The starting design is a 65-residue helical minibinder directed at a cupin 2 conserved barrel domain-containing protein from Herpetosiphon.

Target: MAQLRSQSEIDGPLWSYTTEQLNLNLLRFRLGDGIPKHQNNEVDVLLLVLEGTGMLEIDLVQQPIGAGSIICIPRGAARSIQATSAELIYFSCHQRRAGLFPTVTNRNAM

Starting design: DDEFIEKLLNSKNDDVDEEKVFSFFFKNLKGKPEKMLSKILSKVKSPKKAAKLVKIFYEFLDYLL

Folding the sequences together gives this model.
């Protein structure tokens, strides 16, 4: 927890971890920032909002999200997320898929 | 990092090291990742290289959300 606050000026996810079966990310976006619309055809994504508020779009349906929101985004759905508060912090988890993934793992667990 | 991107932009062949590109996007993630892609694409001369970069970028977005 203390590591998350000390990393506010660092590029990249706050925390990432990969197992044989799961990809895990902790992300922070500032107001107006986020992930643009895209479509993931291979895996479902579990999204958990830890702090702040945002707007989540799934297949043209927008919904506000905030701390405590738990959403499963089904594979094949178009999705985007944008922060609507000063910061939005969310955790994402999905099945490890064949394909590309970062070569650097869990550097902030220390 | 900057060296990798300069090599990518200056390379004459259409091949890209997909894992290195993915790691570059991951390490350099900022608030609007599409702007990072747009800057890179504005400097890429090969349409095939540009298409590969876009594909990897969307795989990177899939990893985040």
């Amino acid at each position: 927890m203390a590591q998350l606050r000390s990393q506010s000026e660092i590029d990249g996810p706050l925390w990432s971890y990969t197992t044989e079966q799961l990809n895990l990310n902790l992300l922070r976006f500032r107001l107006g920032d986020g992930i643009p619309k895209h479509q993931n055809n291979e895996v479902d994504v579990l999204l958990l909002v830890l702090e702040g508020t945002g707007m989540l779009e799934i297949d043209l349906v927008q919904q506000p999200i905030g701390a405590g929101s738990i959403i499963c985004i089904p594979r094949g759905a178009a999705r985007s997320i944008q922060a609507t508060s000063a910061e939005l912090i969310y955790f994402s988890c999905h099945q490890r898929r064949a394909g590309l993934f970062p070569t650097v793992t869990n550097r902030n667990a220390m | 990092d900057d060296e990798f991107i300069e090599k990518l932009l200056n390379s004459k062949n259409d091949d890209v090291d997909e894992e290195k590109v993915f790691s570059f996007f991951f390490k350099n993630l900022k608030g609007k990742p599409e702007k990072m892609l747009s800057k890179i694409l504005s400097k890429v001369k090969s349409p095939k290289k540009a298409a590969k970069l876009v594909k990897i970028f969307y795989e990177f977005l899939d990893y985040l959300l």

The binder's C-terminal residues, Y63, L64 and L65, lie against the target's strands and hydrogen-bond to them through their own backbone. Just before them, binder L61 packs on target I35, P36 and H38, and binder D62 forms a salt bridge with target R97. In helix 2, binder F22 meets target L100 and F101, and binder F26 meets target P13 and S16. The following loop makes backbone hydrogen bonds to target G12 and G34. All structures and binding outcomes here are computed by a structure prediction model, and none is measured.

## Trial 1

L29A/E34D/D62H, applied to the starting design, yields a much looser predicted binder. No reliable pose emerges, so the explanation rests on the old contacts. Alanine offers less to pack against target G12 and P13, aspartate shortens the side chain touching target P36, and histidine lacks the negative charge that paired with target R97. Any of these could contribute.

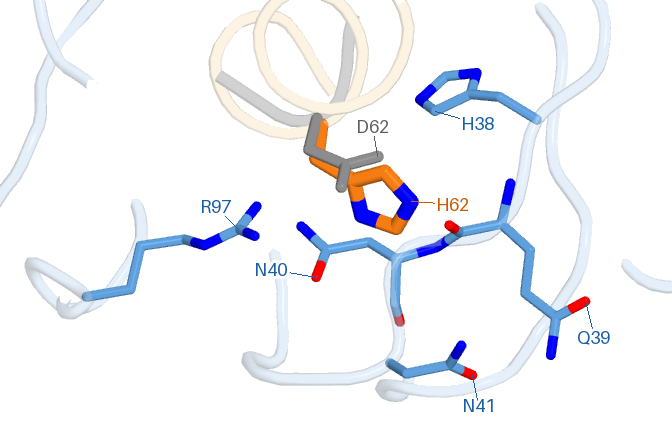
D62H is overlaid on the earlier pose near target N40 and R97, with the old side chain gray, the new one orange and target residues blue. Only one of the repeated predictions is pictured each time, with dashes for its possible hydrogen bonds; the text follows the consensus of the predictions, so the two can differ.

## Trial 2

Carrying E18K/E19R, the binder is probably weaker than the incumbent, and its placement is uncertain. Binder E18 packed on target L100, while E19 only grazed target T103. Two charge reversals may disturb the local electrostatics, but neither glutamate had a salt bridge to the target, and the contacts leave the loss unexplained.

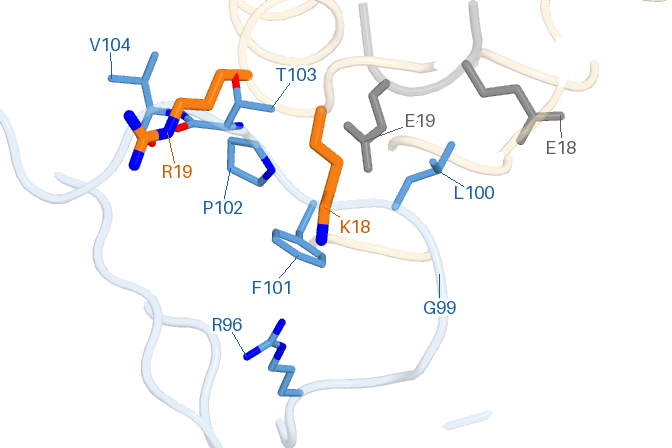
E18K/E19R is overlaid on the earlier pose beside target L100 and T103.

## Trial 3

The F22Y/L29V/E34L variant suffers a large loss of predicted affinity and has no dependable pose. Tyrosine adds a hydroxyl to a ring that lay against nonpolar target L100 and F101, valine shortens the reach toward target P13, and leucine removes a charge beside target P36. Their effects cannot be separated.

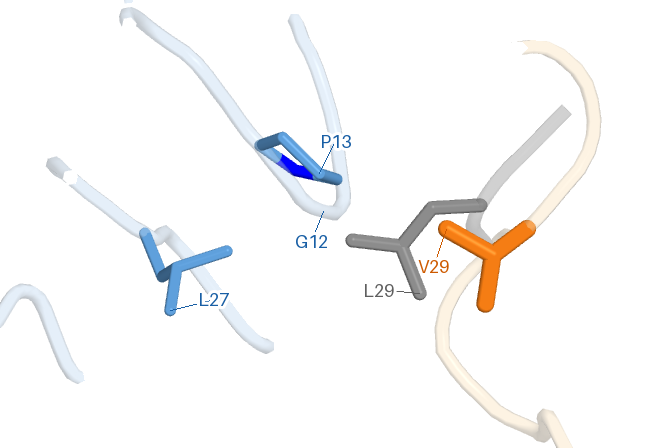
L29V is shown with target G12, P13 and L27.

## Trial 4

K30P/Y58R/D62R is predicted to destabilize the complex. Proline gives up the lysine's salt bridge to target D11, and binder R58 loses the tyrosine's packing on target H38. Binder R62 hydrogen-bonds to the backbone of target Q39 but cannot pair with target R97. Contacts with target G34 and P36 also lapse, so one new bond seemingly fails to cover several losses.

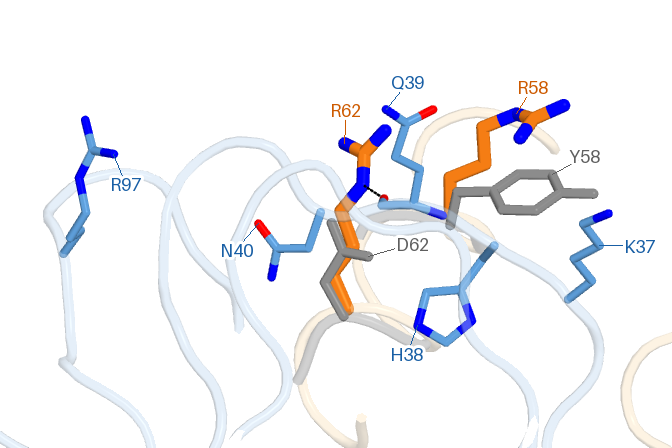
D62R and Y58R are shown near target H38, Q39, N40 and R97.

## Trial 5

By the model's reckoning, G31A/I56L is a weaker binder than the incumbent. Binder position 56 makes no lasting target contact with either side chain. A31 packs on target D33 but loses the glycine's backbone bond to target G34, while binder L29 loses its bond to target G12 and F26 leaves target S16. The loop may need backbone angles that glycine adopts most easily.

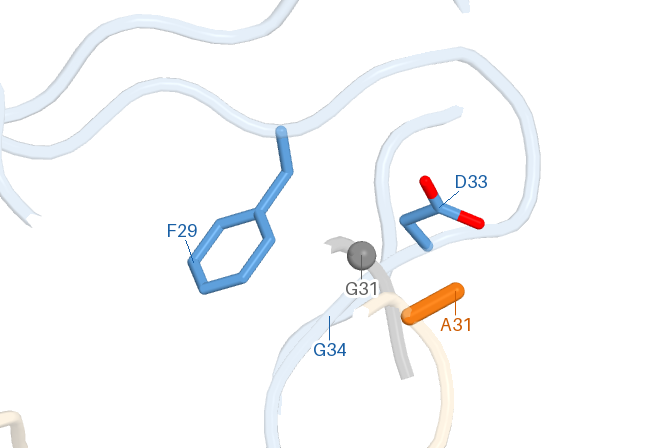
G31A is shown beside target F29, D33 and G34.

## Trial 6

Introducing K27T/L29V/L61V gives a looser predicted binder. Binder T27 gains a backbone bond to target G12, and V29 keeps its own but no longer reaches target P13. Binder V61 retains only packing on target H38, losing the backbone bond there and the contacts with target I35 and P36. Valine appears too short to reproduce either leucine's packing.

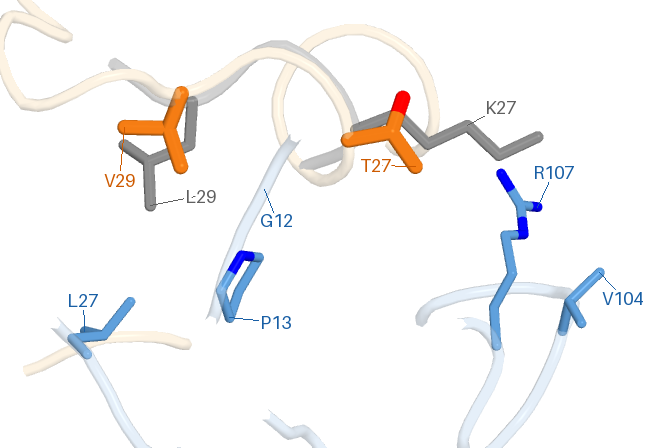
L29V and K27T are shown near target G12, P13, V104 and R107.

## Trial 7

With F22V/K27P/G31P, the binder is probably far weaker than the incumbent, and the model cannot place it with confidence. Valine removes the ring that packed on target L100 and F101. Proline has no amide hydrogen and restricts the backbone, which could distort helix 2 at binder position 27 and break the bond from position 31 to target G34.

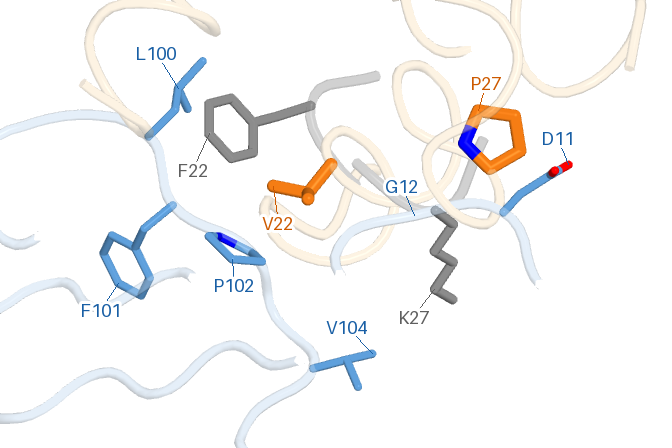
F22V and K27P are overlaid on the earlier pose near target D11, G12, L100 and F101.

## Trial 8

For E19Q/F22M/I56V, predicted affinity falls and the binder adopts a different pose. Binder Q19 now packs on target I10, whereas M22 and V56 have no persistent target partner. Flexible methionine may be a poor substitute for the flat ring that held helix 2 against target L100 and F101.

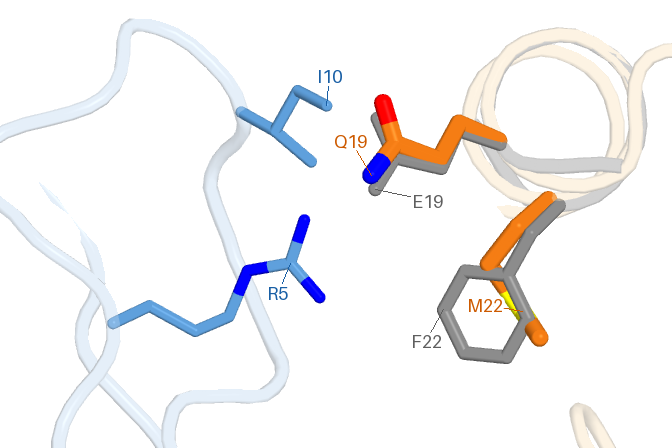
E19Q and F22M are shown near target R5 and I10, with the old binder overlaid on the new pose.

## Trial 9

S23N/F26Y/V44A/Y63F stabilizes the modelled complex. Binder N23 hydrogen-bonds to target T103, which serine did not engage, and packs on target V104. Binder Y26 keeps the ring's packing, adds a hydrogen bond to target S16 and reaches target P102 and V104. Binder F63 surrenders a hydrogen bond to target T18 but retains its backbone bonds to target N25 and H94 and gains packing on target S16 and P102. Position 44 remains out of contact.

The gain plausibly reflects a broader hold on the target's loop around P102, although no single change can be credited. All four are carried forward in the new incumbent.

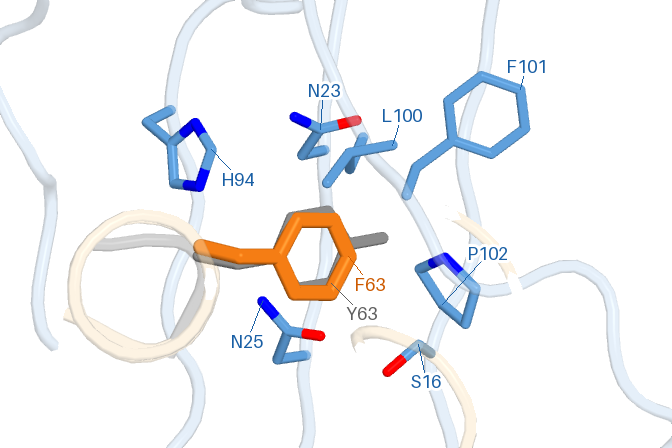
Y63F is shown among target S16, N23, N25, H94, F101 and P102.

## Trial 10

The model rates N28D/E59I/L61I/D62Y far weaker than the incumbent and finds no convincing pose. Binder N28 and E59 had only marginal contacts. The likelier causes are tyrosine, which removes the charge facing target R97, and isoleucine at 61, whose branching near the backbone may fit poorly against target P36 and H38.

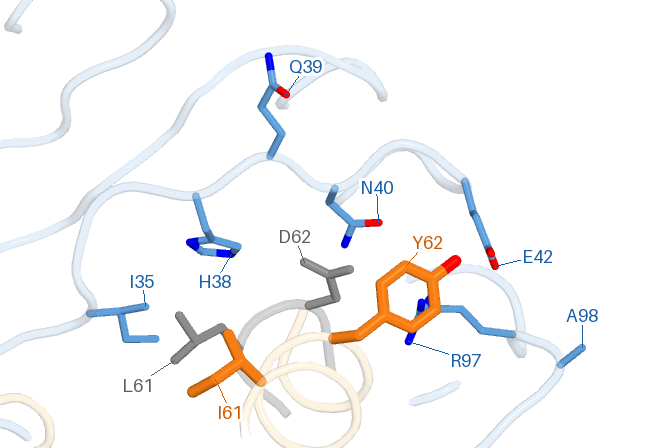
L61I and D62Y are overlaid on the earlier pose near target H38, N40 and R97.

## Trial 11

E18L/L29A/L61M, applied to the incumbent, is expected to loosen binding. Binder M61 preserves the leucine's contacts, but A29 loses its hold on target G12, P13 and F29. The pose shifts: binder L18, V16 and V21 pack on target F101, while binder F22 leaves target L100, F101 and P102 for D11. The shortened loop side chain, the new hydrophobic surface at 18, or both may displace helix 2.

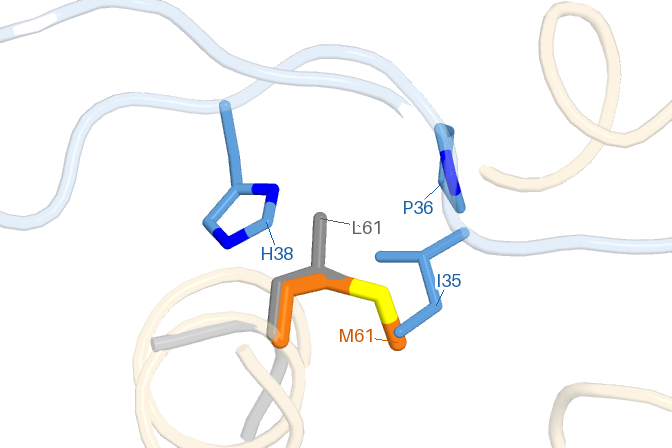
L61M is shown against target I35, P36 and H38.

## Trial 12

Carrying K27N/L29M, the binder is probably stronger than the incumbent. Binder N27, like the lysine, only brushes the target. Binder M29 still packs on target P13 and F29 and trades the backbone bond to target G12 for one to R107, which binder Y26 also engages. Methionine's length may preserve packing that alanine and valine lose, though K27N could share the credit. Both changes are kept.

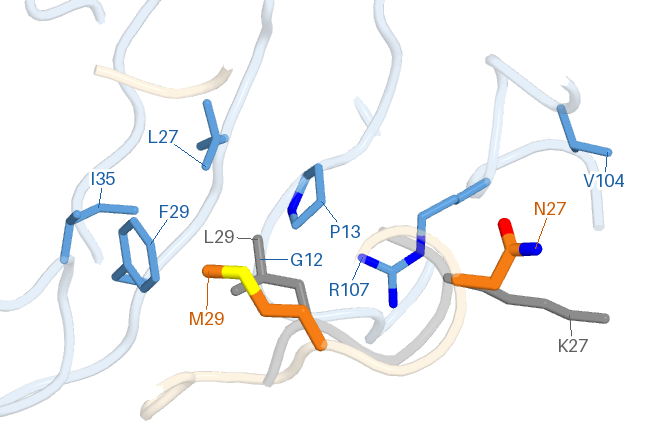
L29M and K27N are shown near target P13, F29, V104 and R107.

## Trial 13

The K30Q/G31I/K32R/D62P variant shows a steep drop in predicted affinity, without a trustworthy pose. Binder K30 was by now peripheral, and arginine at 32 preserves the charge facing target D33. Suspicion therefore falls on bulky isoleucine replacing the glycine bonded to target G34, and on proline, which may distort helix 4 where the aspartate met target N40.

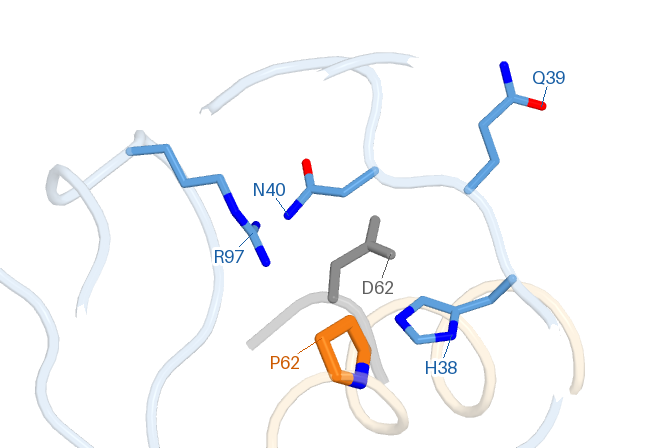
D62P is overlaid on the earlier pose near target H38, N40 and R97.

## Trial 14

F22I/P33F/E59Y/L61V strongly destabilizes the predicted complex, leaving the pose unresolved. Isoleucine removes the ring lying on target L100, F101 and P102, and valine repeats the shortening beside target H38. The two new aromatic side chains may also crowd the places where proline touched target P36 and glutamate's backbone bonded to target R97.

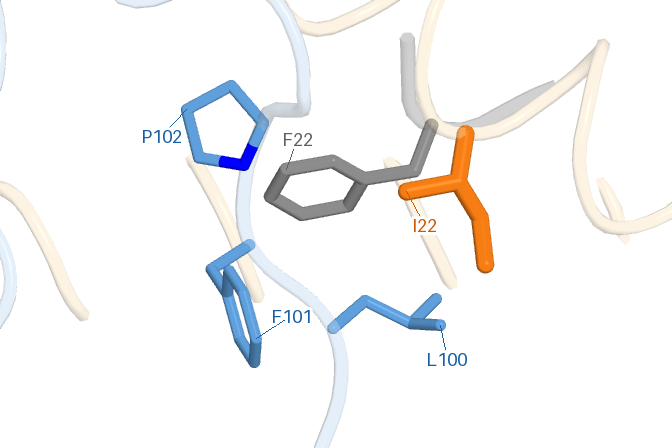
F22I is overlaid on the earlier pose against target L100, F101 and P102.

## Trial 15

By the model's reckoning, F57Y/Y58E/F60L binds more strongly than the incumbent. Binder Y57 only skims target P36, E58 gives up the tyrosine's packing on target H38, and position 60 stays off the interface, so direct contacts do not explain the gain. Elsewhere, binder K30 gains a backbone bond to target G12, K32 packs on target D33 and E59 packs on target L100, while the contacts with target R107 disappear. Repacking within the binder may adjust its fit. All three changes are retained.

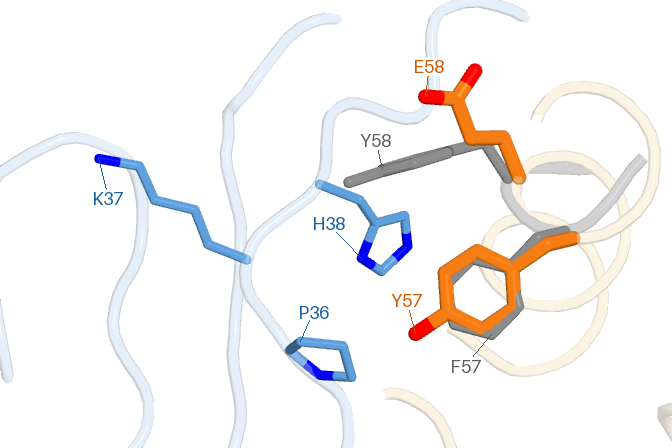
Y58E and F57Y are shown near target P36, K37 and H38.

## Trial 16

Adding E18R/F22I/D62F yields a much looser predicted binder that cannot be reliably positioned. Arginine reverses the charge beside target L100, isoleucine again removes the ring next to target F101, and phenylalanine cannot form the salt bridge with target R97. Weakening helices 2 and 4 together may account for the size of the loss.

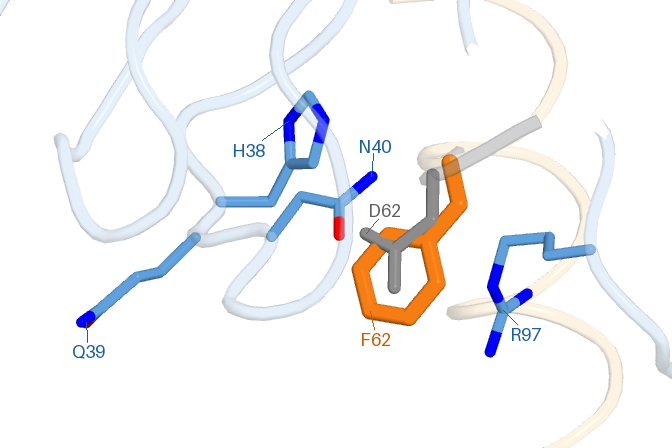
D62F is shown near target H38, N40 and R97.

## Trial 17

With M29Q/K32N/L61H/F63L, the binder is probably far weaker than the incumbent, and no pose is well supported. Glutamine brings polarity to the patch formed by target P13 and F29, as histidine does beside target P36. Asparagine removes the charge paired with target D33, and leucine replaces a ring that touched five target residues. Each is a plausible cause.

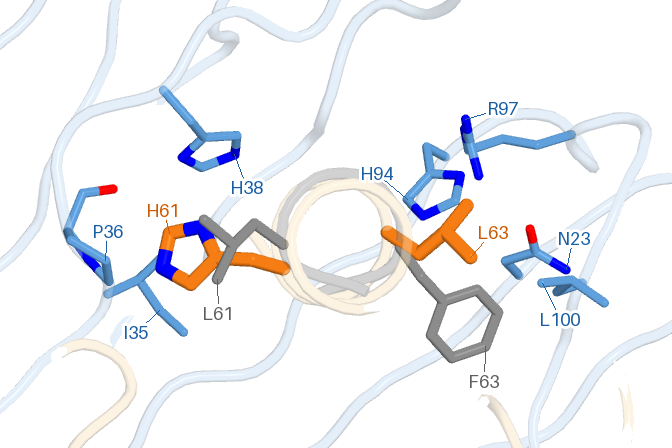
F63L and L61H are overlaid on the earlier pose near target N23, P36, H38 and H94.

## What the target asks of a binder

The best design is that of trial 15, which combines S23N/F26Y/V44A/Y63F, K27N/L29M and F57Y/Y58E/F60L. It has a confidently modelled interface and is predicted to bind far better than the starting design.

Final design: DDEFIEKLLNSKNDDVDEEKVFNFFYNNMKGKPEKMLSKILSKAKSPKKAAKLVKIYEELLDFLL

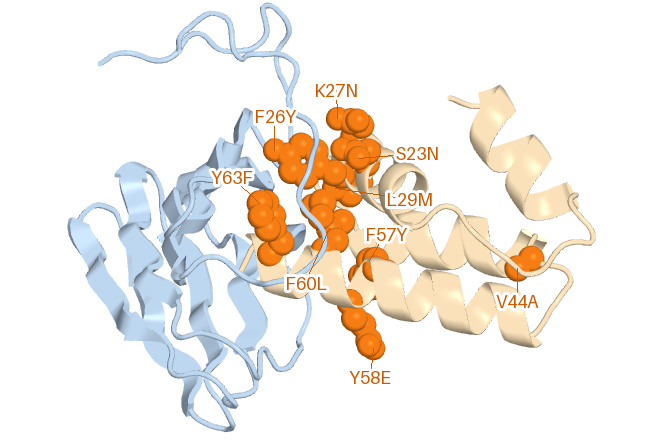
The final complex is shown with the target pale blue, the binder pale orange and side chains that differ from the start as orange spheres.

The predictions favor a hydrophobic binder C-terminus whose backbone bonds to target N25, H94, Y90, S92 and R79. Binder F63 supplies a ring beside target F101 and P102, while L64 and L65, never varied, pack around target I35. Just upstream, they favor leucine or a similarly long nonpolar side chain at 61, against target P36 and H38, and aspartate at 62, facing target R97.

In binder helix 2, the preferred set is phenylalanine at 22 on target L100 to P102, asparagine at 23 bonding to target T103, and tyrosine at 26 bonding to target S16. The next loop fares best with a long hydrophobic side chain at 29 against target P13 and F29, glycine at 31, and a positive charge at 32 opposite target D33.

The predictions disfavor variants that replace binder F22, G31 or D62, shorten positions 29 or 61, or introduce proline at the interface. Because every trial combines several changes, these preferences are inferences from recurring patterns.